The starting design is an antibody Fv whose heavy-chain and light-chain loops both rest against the target, a bacterial HNH domain-containing protein.

Target sequence: MQCGLCQREMENLTVHHLIPKQKDGAKGPKVDICSACHRQVHALFDNARLAQELNTVEKLQEEPQMKKFLAWVRKQKPDKRIKVNR

Starting design: VH: EVQLVQSGAEVKKPGSSVKVSCKASGGSFSVLNISWVRQAPGQGLEWMGGIALLFDTINYAQKFQGRVTITADESTSTAYMELSSLRSEDTAVYYCARIFLVGTTGGTSWGQGTLVTVSS VL: NFMLTQPHSVSESPGKTVTISCTRSSGSIGKSYVYWYQQRPGSAPTTVIYRFDERPSGVPDRFSGSIDSSSNSASLTISGLKTEDEADYYCQSYDSSSQIAVFGGGTKLTVL

Here is the predicted structure of the unmutated complex.
Amino acid sequence: MQCGLCQREMENLTVHHLIPKQKDGAKGPKVDICSACHRQVHALFDNARLAQELNTVEKLQEEPQMKKFLAWVRKQKPDKRIKVNR
Amino acid sequence: EVQLVQSGAEVKKPGSSVKVSCKASGGSFSVLNISWVRQAPGQGLEWMGGIALLFDTINYAQKFQGRVTITADESTSTAYMELSSLRSEDTAVYYCARIFLVGTTGGTSWGQGTLVTVSS
Amino acid sequence: NFMLTQPHSVSESPGKTVTISCTRSSGSIGKSYVYWYQQRPGSAPTTVIYRFDERPSGVPDRFSGSIDSSSNSASLTISGLKTEDEADYYCQSYDSSSQIAVFGGGTKLTVL
Repeated sequence: MQCGLCQREMENLTVHHLIPKQKDGAKGPKVDICSACHRQVHALFDNARLAQELNTVEKLQEEPQMKKFLAWVRKQKPDKRIKVNR
Repeated sequence: EVQLVQSGAEVKKPGSSVKVSCKASGGSFSVLNISWVRQAPGQGLEWMGGIALLFDTINYAQKFQGRVTITADESTSTAYMELSSLRSEDTAVYYCARIFLVGTTGGTSWGQGTLVTVSS
Repeated sequence: NFMLTQPHSVSESPGKTVTISCTRSSGSIGKSYVYWYQQRPGSAPTTVIYRFDERPSGVPDRFSGSIDSSSNSASLTISGLKTEDEADYYCQSYDSSSQIAVFGGGTKLTVL
């Protein structure tokens, strides 16, 4: 299955709520993303910003820090453990 | 919502080339995946290739490898598809589309189509 | 590489339910998302189902999608058929190893 952010072919994906559950997003839009992308999203952005400004896949991909991470991570092997940057 | 608007219909002679444009609006061009899909008269949809703009990667269907070139111009938010060595069987409607949007809730969109007629 | 096989045509009466199948030739149907497109004559396709079973905004809930691992197929189900549903329907998936899109051959739905 492809990661919804980095588009690498992954054996396993995690669920990201585009509006965090803590901001009433439990029934809102979701994306399946790899663990590396999921950890990086939460390393870079708090729930308020995710809910208000980064609540679509496109907005996450456009965000400058995330875009830089995605350009790098897409070149990594799917099974490589990726340390997140804040 | 991303909207895709294509260039107008074209009539071409066998052996020539055609270049179809696809202008995107209503979103950030740099993160789009744009595919090119054609449909010959009375036939089904056939994927030709696509560009993932976020990663600047291009993939072609094997049938079209060597004849199709997909490019993009970020300054004009426009993707292009050029098909060379045209034959009469290349007569079709050519669509650009966002048809493979992993993880979005409804961001698919199709251009209006461009009729390319190849006749002598 | 894999192929997606659809019936050439299906028909059913207004108010009834129809199911259009989409069978994957190799690899699991669940390995890559399946999308469904509706195309009326003379028009560009529109998306009616994405990610196996999700509807875009504006698509009536009488359209539903599913997959079945035992038959290795996806299905588009349209209940409460209306004459406006008469169209060609295409399934589409993605071969992620080769990064290409694969379309089914299309199904003409006639509402009698």

Every structure and outcome here is a computed prediction, and none has been tested in the laboratory. Residues are numbered sequentially along each chain, not by an antibody convention.

On the target's helices, heavy-chain V31 lies against E58, Q61 and E62, heavy-chain S28 hydrogen-bonds to E62, and heavy-chain R98 forms a salt bridge with E58. Heavy-chain F55 spans target C6, Q7 and R74. Light-chain Y33, Y94 and S96 meet the strand residues M1, Q2 and E9 near the target's N-terminus. Each trial modifies the baseline, the best design so far.

## Trial 1

The substitutions are heavy-chain N33S/F55Y. N33 grazes target Q7, while F55 rests against C6, Q7 and R74. The pair is predicted to be damaging and is dropped. The variant cannot be placed reliably on the target. A hydroxyl may fit poorly at the ring's tip, but either substitution could be responsible.

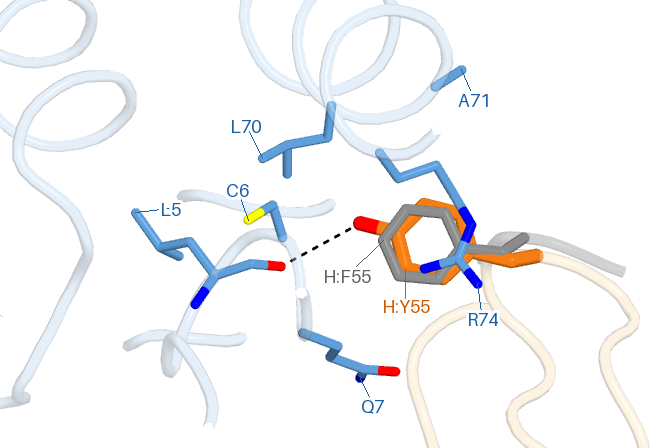
Heavy-chain F55Y near target C6, Q7, L70 and R74, with the old side chain gray, the new one orange and target residues blue. Each close-up shows one of several predicted models, with close polar atoms joined by dashes; only those that persist from model to model count as bonds in the text.

## Trial 2

Heavy-chain S28R joins light-chain Y94H/S96T. The serines hydrogen-bond to target E62 and E9 respectively, and Y94 touches Q2. This set is predicted to be damaging, leaving the binding geometry uncertain. Arginine could in principle pair with glutamate, but these sites may prefer short side chains, or the tyrosine may be missed.

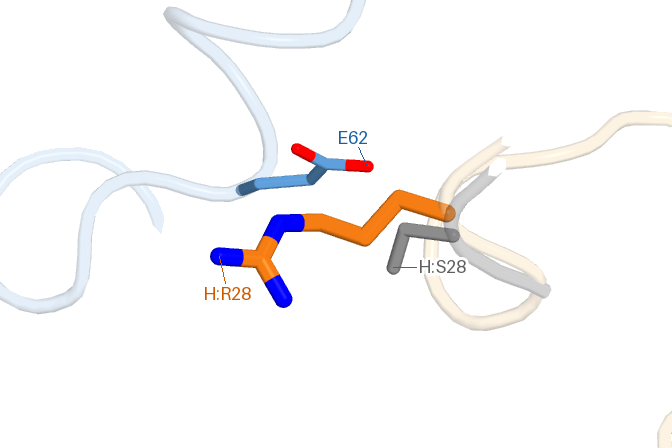
Heavy-chain S28R beside target E62, with the variant laid onto the earlier pose.

## Trial 3

Heavy-chain S28L comes with light-chain Y33F/F52L. S28 hydrogen-bonds to target E62, Y33 contacts M1 and hydrogen-bonds to D32, and F52 skims M1. The combination is predicted to be damaging. No dependable pose emerges, plausibly because the hydroxyls serving these acidic residues are gone.

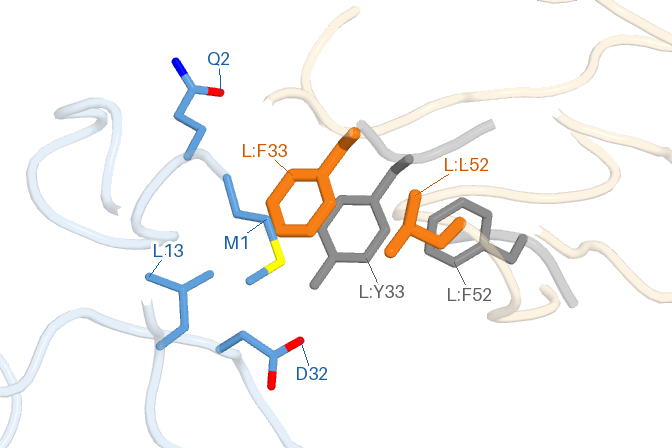
Light-chain Y33F/F52L with target M1, Q2, L13 and D32.

## Trial 4

Heavy-chain N33G/V102A is combined with light-chain G30A. V102 lies against target Q2 and G4, whereas N33 and G30 only brush Q7 and M1. These substitutions are predicted to be damaging, so the starting design remains the baseline. Without a reliable pose the cause is unclear, though adding and removing glycines may alter loop shape.

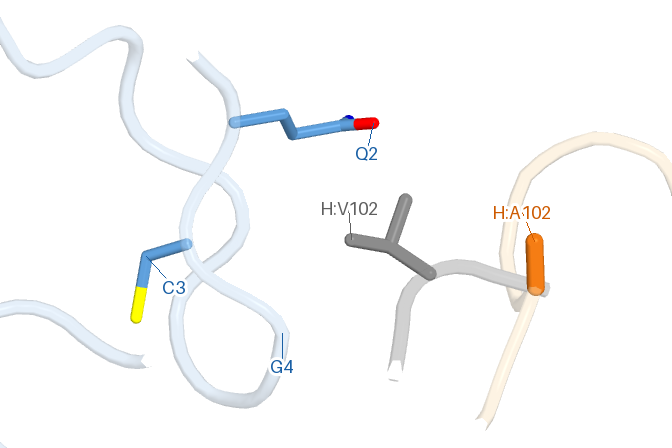
Heavy-chain V102A with target Q2, C3 and G4.

## Trial 5

Heavy-chain T57E alters a CDR-H2 residue that scarcely reaches target R74. It is predicted to be strongly advantageous and becomes the baseline. The glutamate forms a salt bridge with R74. Its extra length and negative charge probably explain the gain, turning a near miss into a complementary pair.

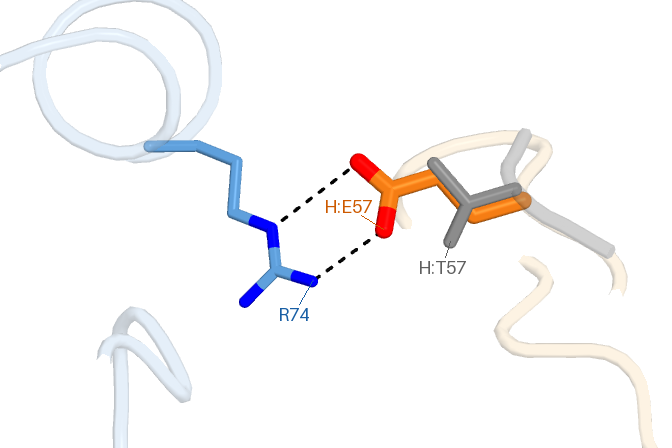
Heavy-chain T57E beside target R74.

## Trial 6

Light-chain I100T changes a CDR-L3 residue with no lasting target contact. It is predicted to be tolerated, with no real gain, and the baseline stands. Threonine also stays clear of the target, which probably explains why its polarity matters so little.

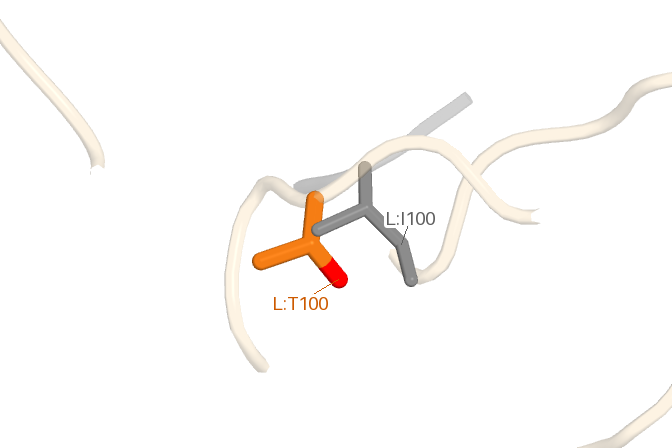
Light-chain I100T, with no target residue near enough to draw.

## Trial 7

In the baseline, light-chain K31 shares a backbone hydrogen bond with target M1, and light-chain Y94 touches and hydrogen-bonds to Q2. Their replacement, K31I/Y94S, is predicted to be severely damaging, and no trustworthy pose remains. Serine may be too short to reach Q2, while branched isoleucine could disturb the backbone pairing.

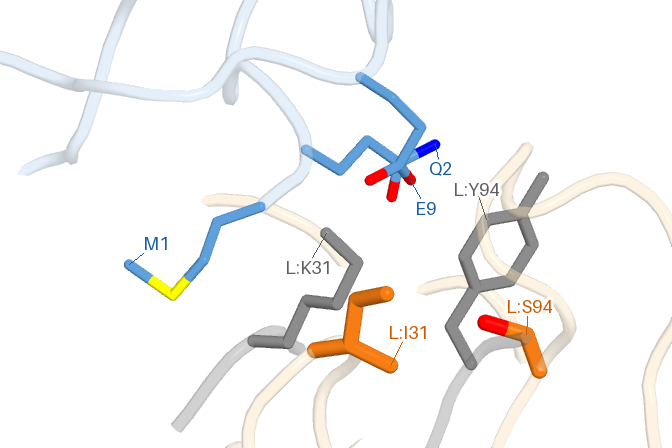
Light-chain K31I/Y94S with target M1, Q2 and E9.

## Trial 8

Heavy-chain G106R replaces a CDR-H3 glycine that just brushes target E58. The substitution is predicted to be tolerated but neutral, and is not kept. Arginine finds no consistent target partner: placing opposite charges near each other does not guarantee a salt bridge.

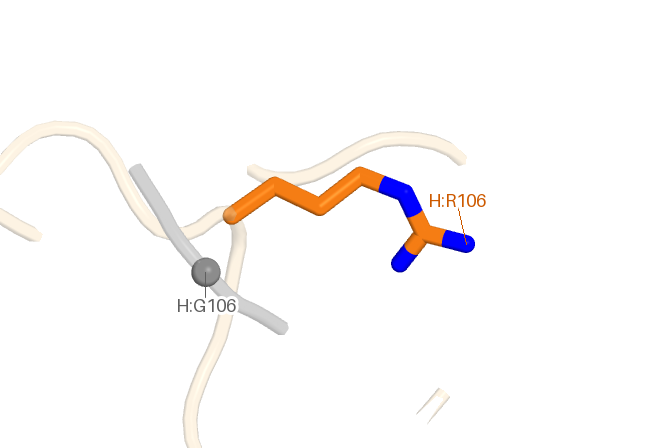
Heavy-chain G106R, with the old binder laid onto the new pose and no target residue near enough to draw.

## Trial 9

Heavy-chain A52N accompanies light-chain R51V/I100T. A52 grazes target Q7, R51 hydrogen-bonds to the backbone of target K30, and I100 has no stable contact. The set is predicted to be advantageous, and all three substitutions enter the baseline.

Heavy-chain N52 now hydrogen-bonds to Q7, while heavy-chain N33 loses its bond to that residue. Neither new light-chain residue engages the target. Since I100T alone is neutral, the gain probably comes from the new asparagine bond, the arginine's removal, or both.

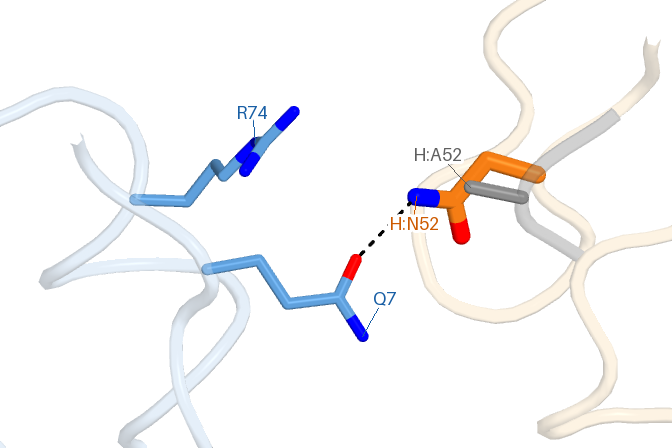
Heavy-chain A52N with target Q7 and R74.

## Trial 10

Heavy-chain F55S/E57L is paired with light-chain Y33E. F55 nestles among target C6, Q7, L70 and R74, E57 pairs with R74, and Y33 covers M1. The predicted effect is severely damaging, with no reliable placement. Removing two aromatic rings and a salt-bridging charge likely weakens both chains' hold, though their shares cannot be separated.

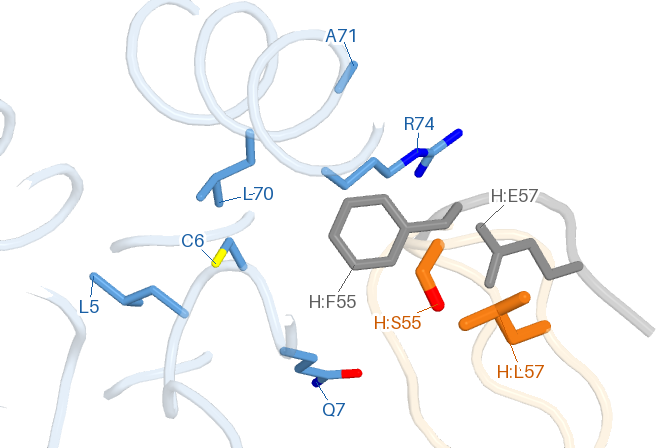
Heavy-chain F55S/E57L near target C6, Q7, L70 and R74.

## Trial 11

Heavy-chain V102P changes a CDR-H3 residue that now rests on target G4. Proline is predicted to be tolerated, leaving the baseline unchanged. It contacts target Q2 and Q7 instead, while heavy-chain T104 loses touch with target P29. The gains and losses may simply cancel.

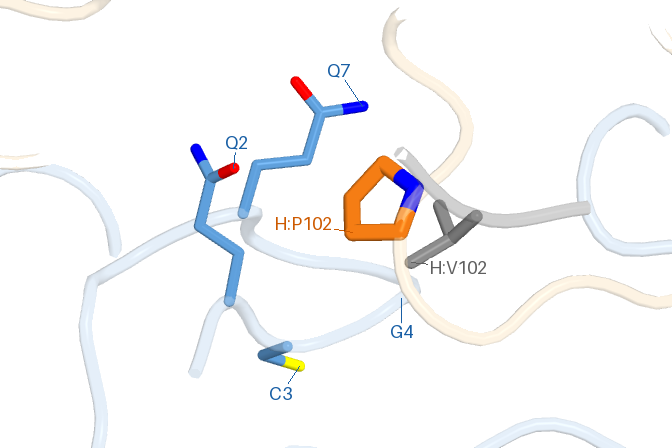
Heavy-chain V102P with target Q2, C3, G4 and Q7.

## Trial 12

Heavy-chain V102S puts a small polar residue in place of the same valine against target G4. It too is predicted to be tolerated without benefit, and is not kept. Serine only skims target C3, but light-chain Y33 gains a hydrogen bond to target D32. The position apparently does not require valine's hydrophobic bulk.

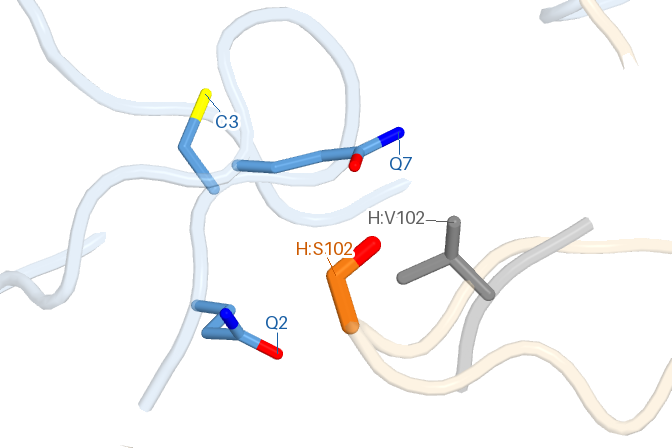
Heavy-chain V102S with target Q2, C3 and Q7, the old binder laid onto the new pose.

## Trial 13

Light-chain Y94F/S96R alters residues lying against target Q2 and E9 respectively. The pair is predicted to be damaging. R96 keeps the E9 contact and adds a salt bridge, but F94 no longer holds Q2. The tyrosine hydroxyl may matter more than the new charge pair, or arginine may carry a cost of its own.

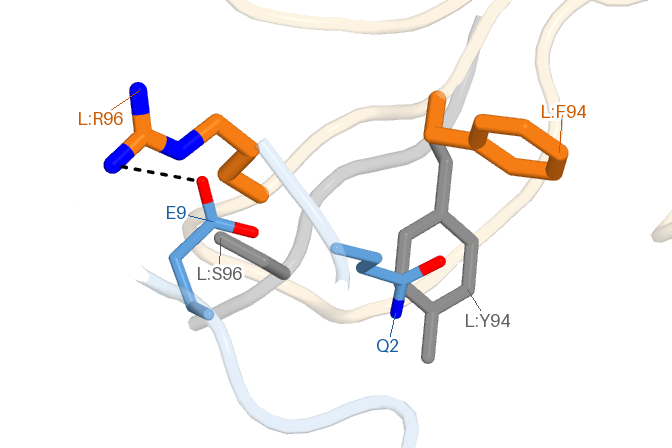
Light-chain Y94F/S96R with target Q2 and E9.

## Trial 14

Light-chain Y33L/Y94L replaces the tyrosines that meet target M1 and Q2. This exchange is predicted to be damaging. Neither leucine maintains a target contact, and heavy-chain T104 parts from target P29. Hydrophobicity alone seems insufficient here, perhaps because leucine lacks tyrosine's reach and flat face.

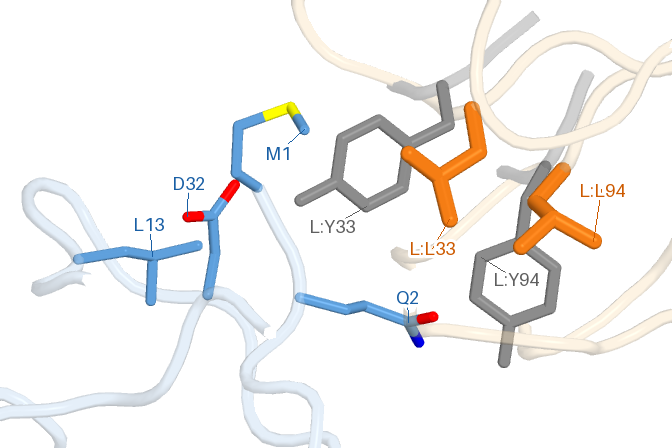
Light-chain Y33L/Y94L with target M1, Q2, L13 and D32.

## Trial 15

Heavy-chain V102P returns alongside light-chain F52M. The valine contacts target G4, and the phenylalanine contacts M1. Together the substitutions are predicted to be advantageous, and both join the baseline.

P102 meets target Q2 and Q7, M52 stays against M1, and light-chain Y33 now touches Q2 and hydrogen-bonds to its backbone. Heavy-chain S30 loses a hydrogen bond to target K67, and heavy-chain T104 leaves P29. Because proline alone is neutral, F52M appears to contribute, by itself or with proline. Flexible methionine may let Y33 settle closer to the target.

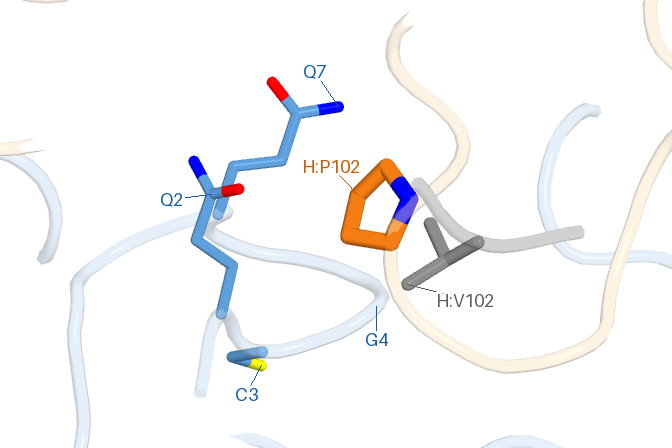
Heavy-chain V102P with target Q2, C3, G4 and Q7.

## Trial 16

Light-chain S32W enlarges a CDR-L1 residue that lightly touches target M1. It is predicted to be damaging. Tryptophan reaches target E9, but light-chain Y33 no longer lies against M1 and Q2, and light-chain M52 also loses M1. The large ring probably gains its contact by dislodging its neighbors.

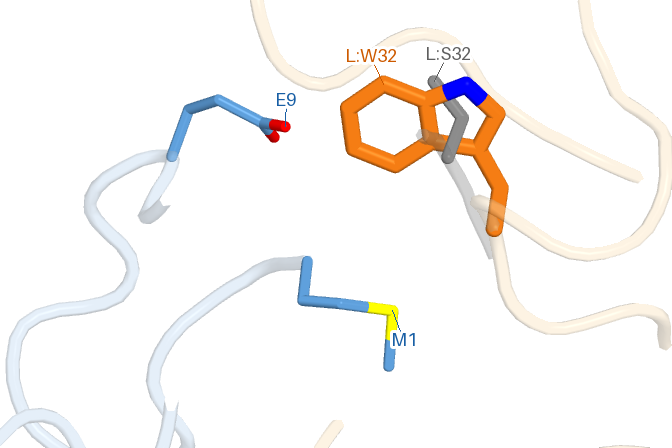
Light-chain S32W with target M1 and E9.

## Trial 17

Heavy-chain V31K replaces the valine seated against target E58, Q61 and E62. Lysine is predicted to be severely damaging and is not kept. The variant has no dependable pose. Despite the nearby acids, this site seems to need a compact side chain that fits closely against the helix.

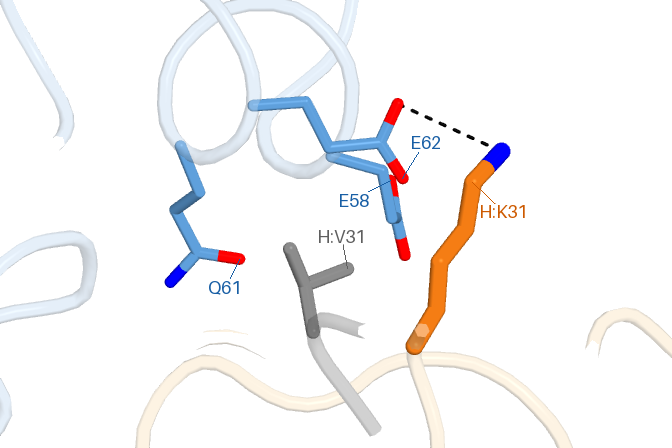
Heavy-chain V31K with target E58, Q61 and E62.

## What the predictions favor

The best design comes from trial 15 and is predicted to be far better than the start. It carries heavy-chain A52N/T57E/V102P and light-chain R51V/F52M/I100T.

Final design: VH: EVQLVQSGAEVKKPGSSVKVSCKASGGSFSVLNISWVRQAPGQGLEWMGGINLLFDEINYAQKFQGRVTITADESTSTAYMELSSLRSEDTAVYYCARIFLPGTTGGTSWGQGTLVTVSS VL: NFMLTQPHSVSESPGKTVTISCTRSSGSIGKSYVYWYQQRPGSAPTTVIYVMDERPSGVPDRFSGSIDSSSNSASLTISGLKTEDEADYYCQSYDSSSQTAVFGGGTKLTVL

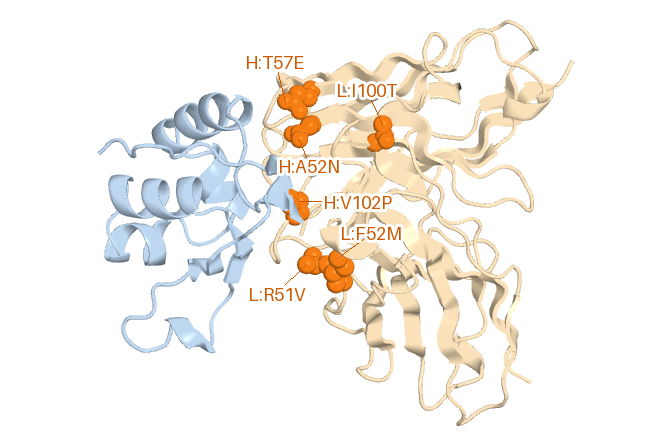
The final complex, with the target pale blue, the binder pale orange and side chains that differ from the start shown as orange spheres.

Against the target's helices, the predictions most clearly favor glutamate at heavy-chain 57, paired with R74, and compact valine at heavy-chain 31. Combined substitutions also support heavy-chain F55 among target C6, Q7, L70 and R74, and hydrogen bonds from heavy-chain S28 to E62 and heavy-chain N52 to Q7. Heavy-chain L54 and R98 keep their contacts with Q61 and E58 but are never varied.

At the target's N-terminus, the favored arrangement has light-chain Y33 and M52 around M1, a backbone hydrogen bond from light-chain K31, and a small residue at light-chain 32. Light-chain Y94 and S96 appear worth retaining, although they are only changed in combinations. Heavy-chain 102 is more permissive, accepting valine, serine or proline.

The predictions argue against lysine at heavy-chain 31, a bulky ring at light-chain 32, and replacing the interface tyrosines. An added charge or contact is favored only if the surrounding fit survives it.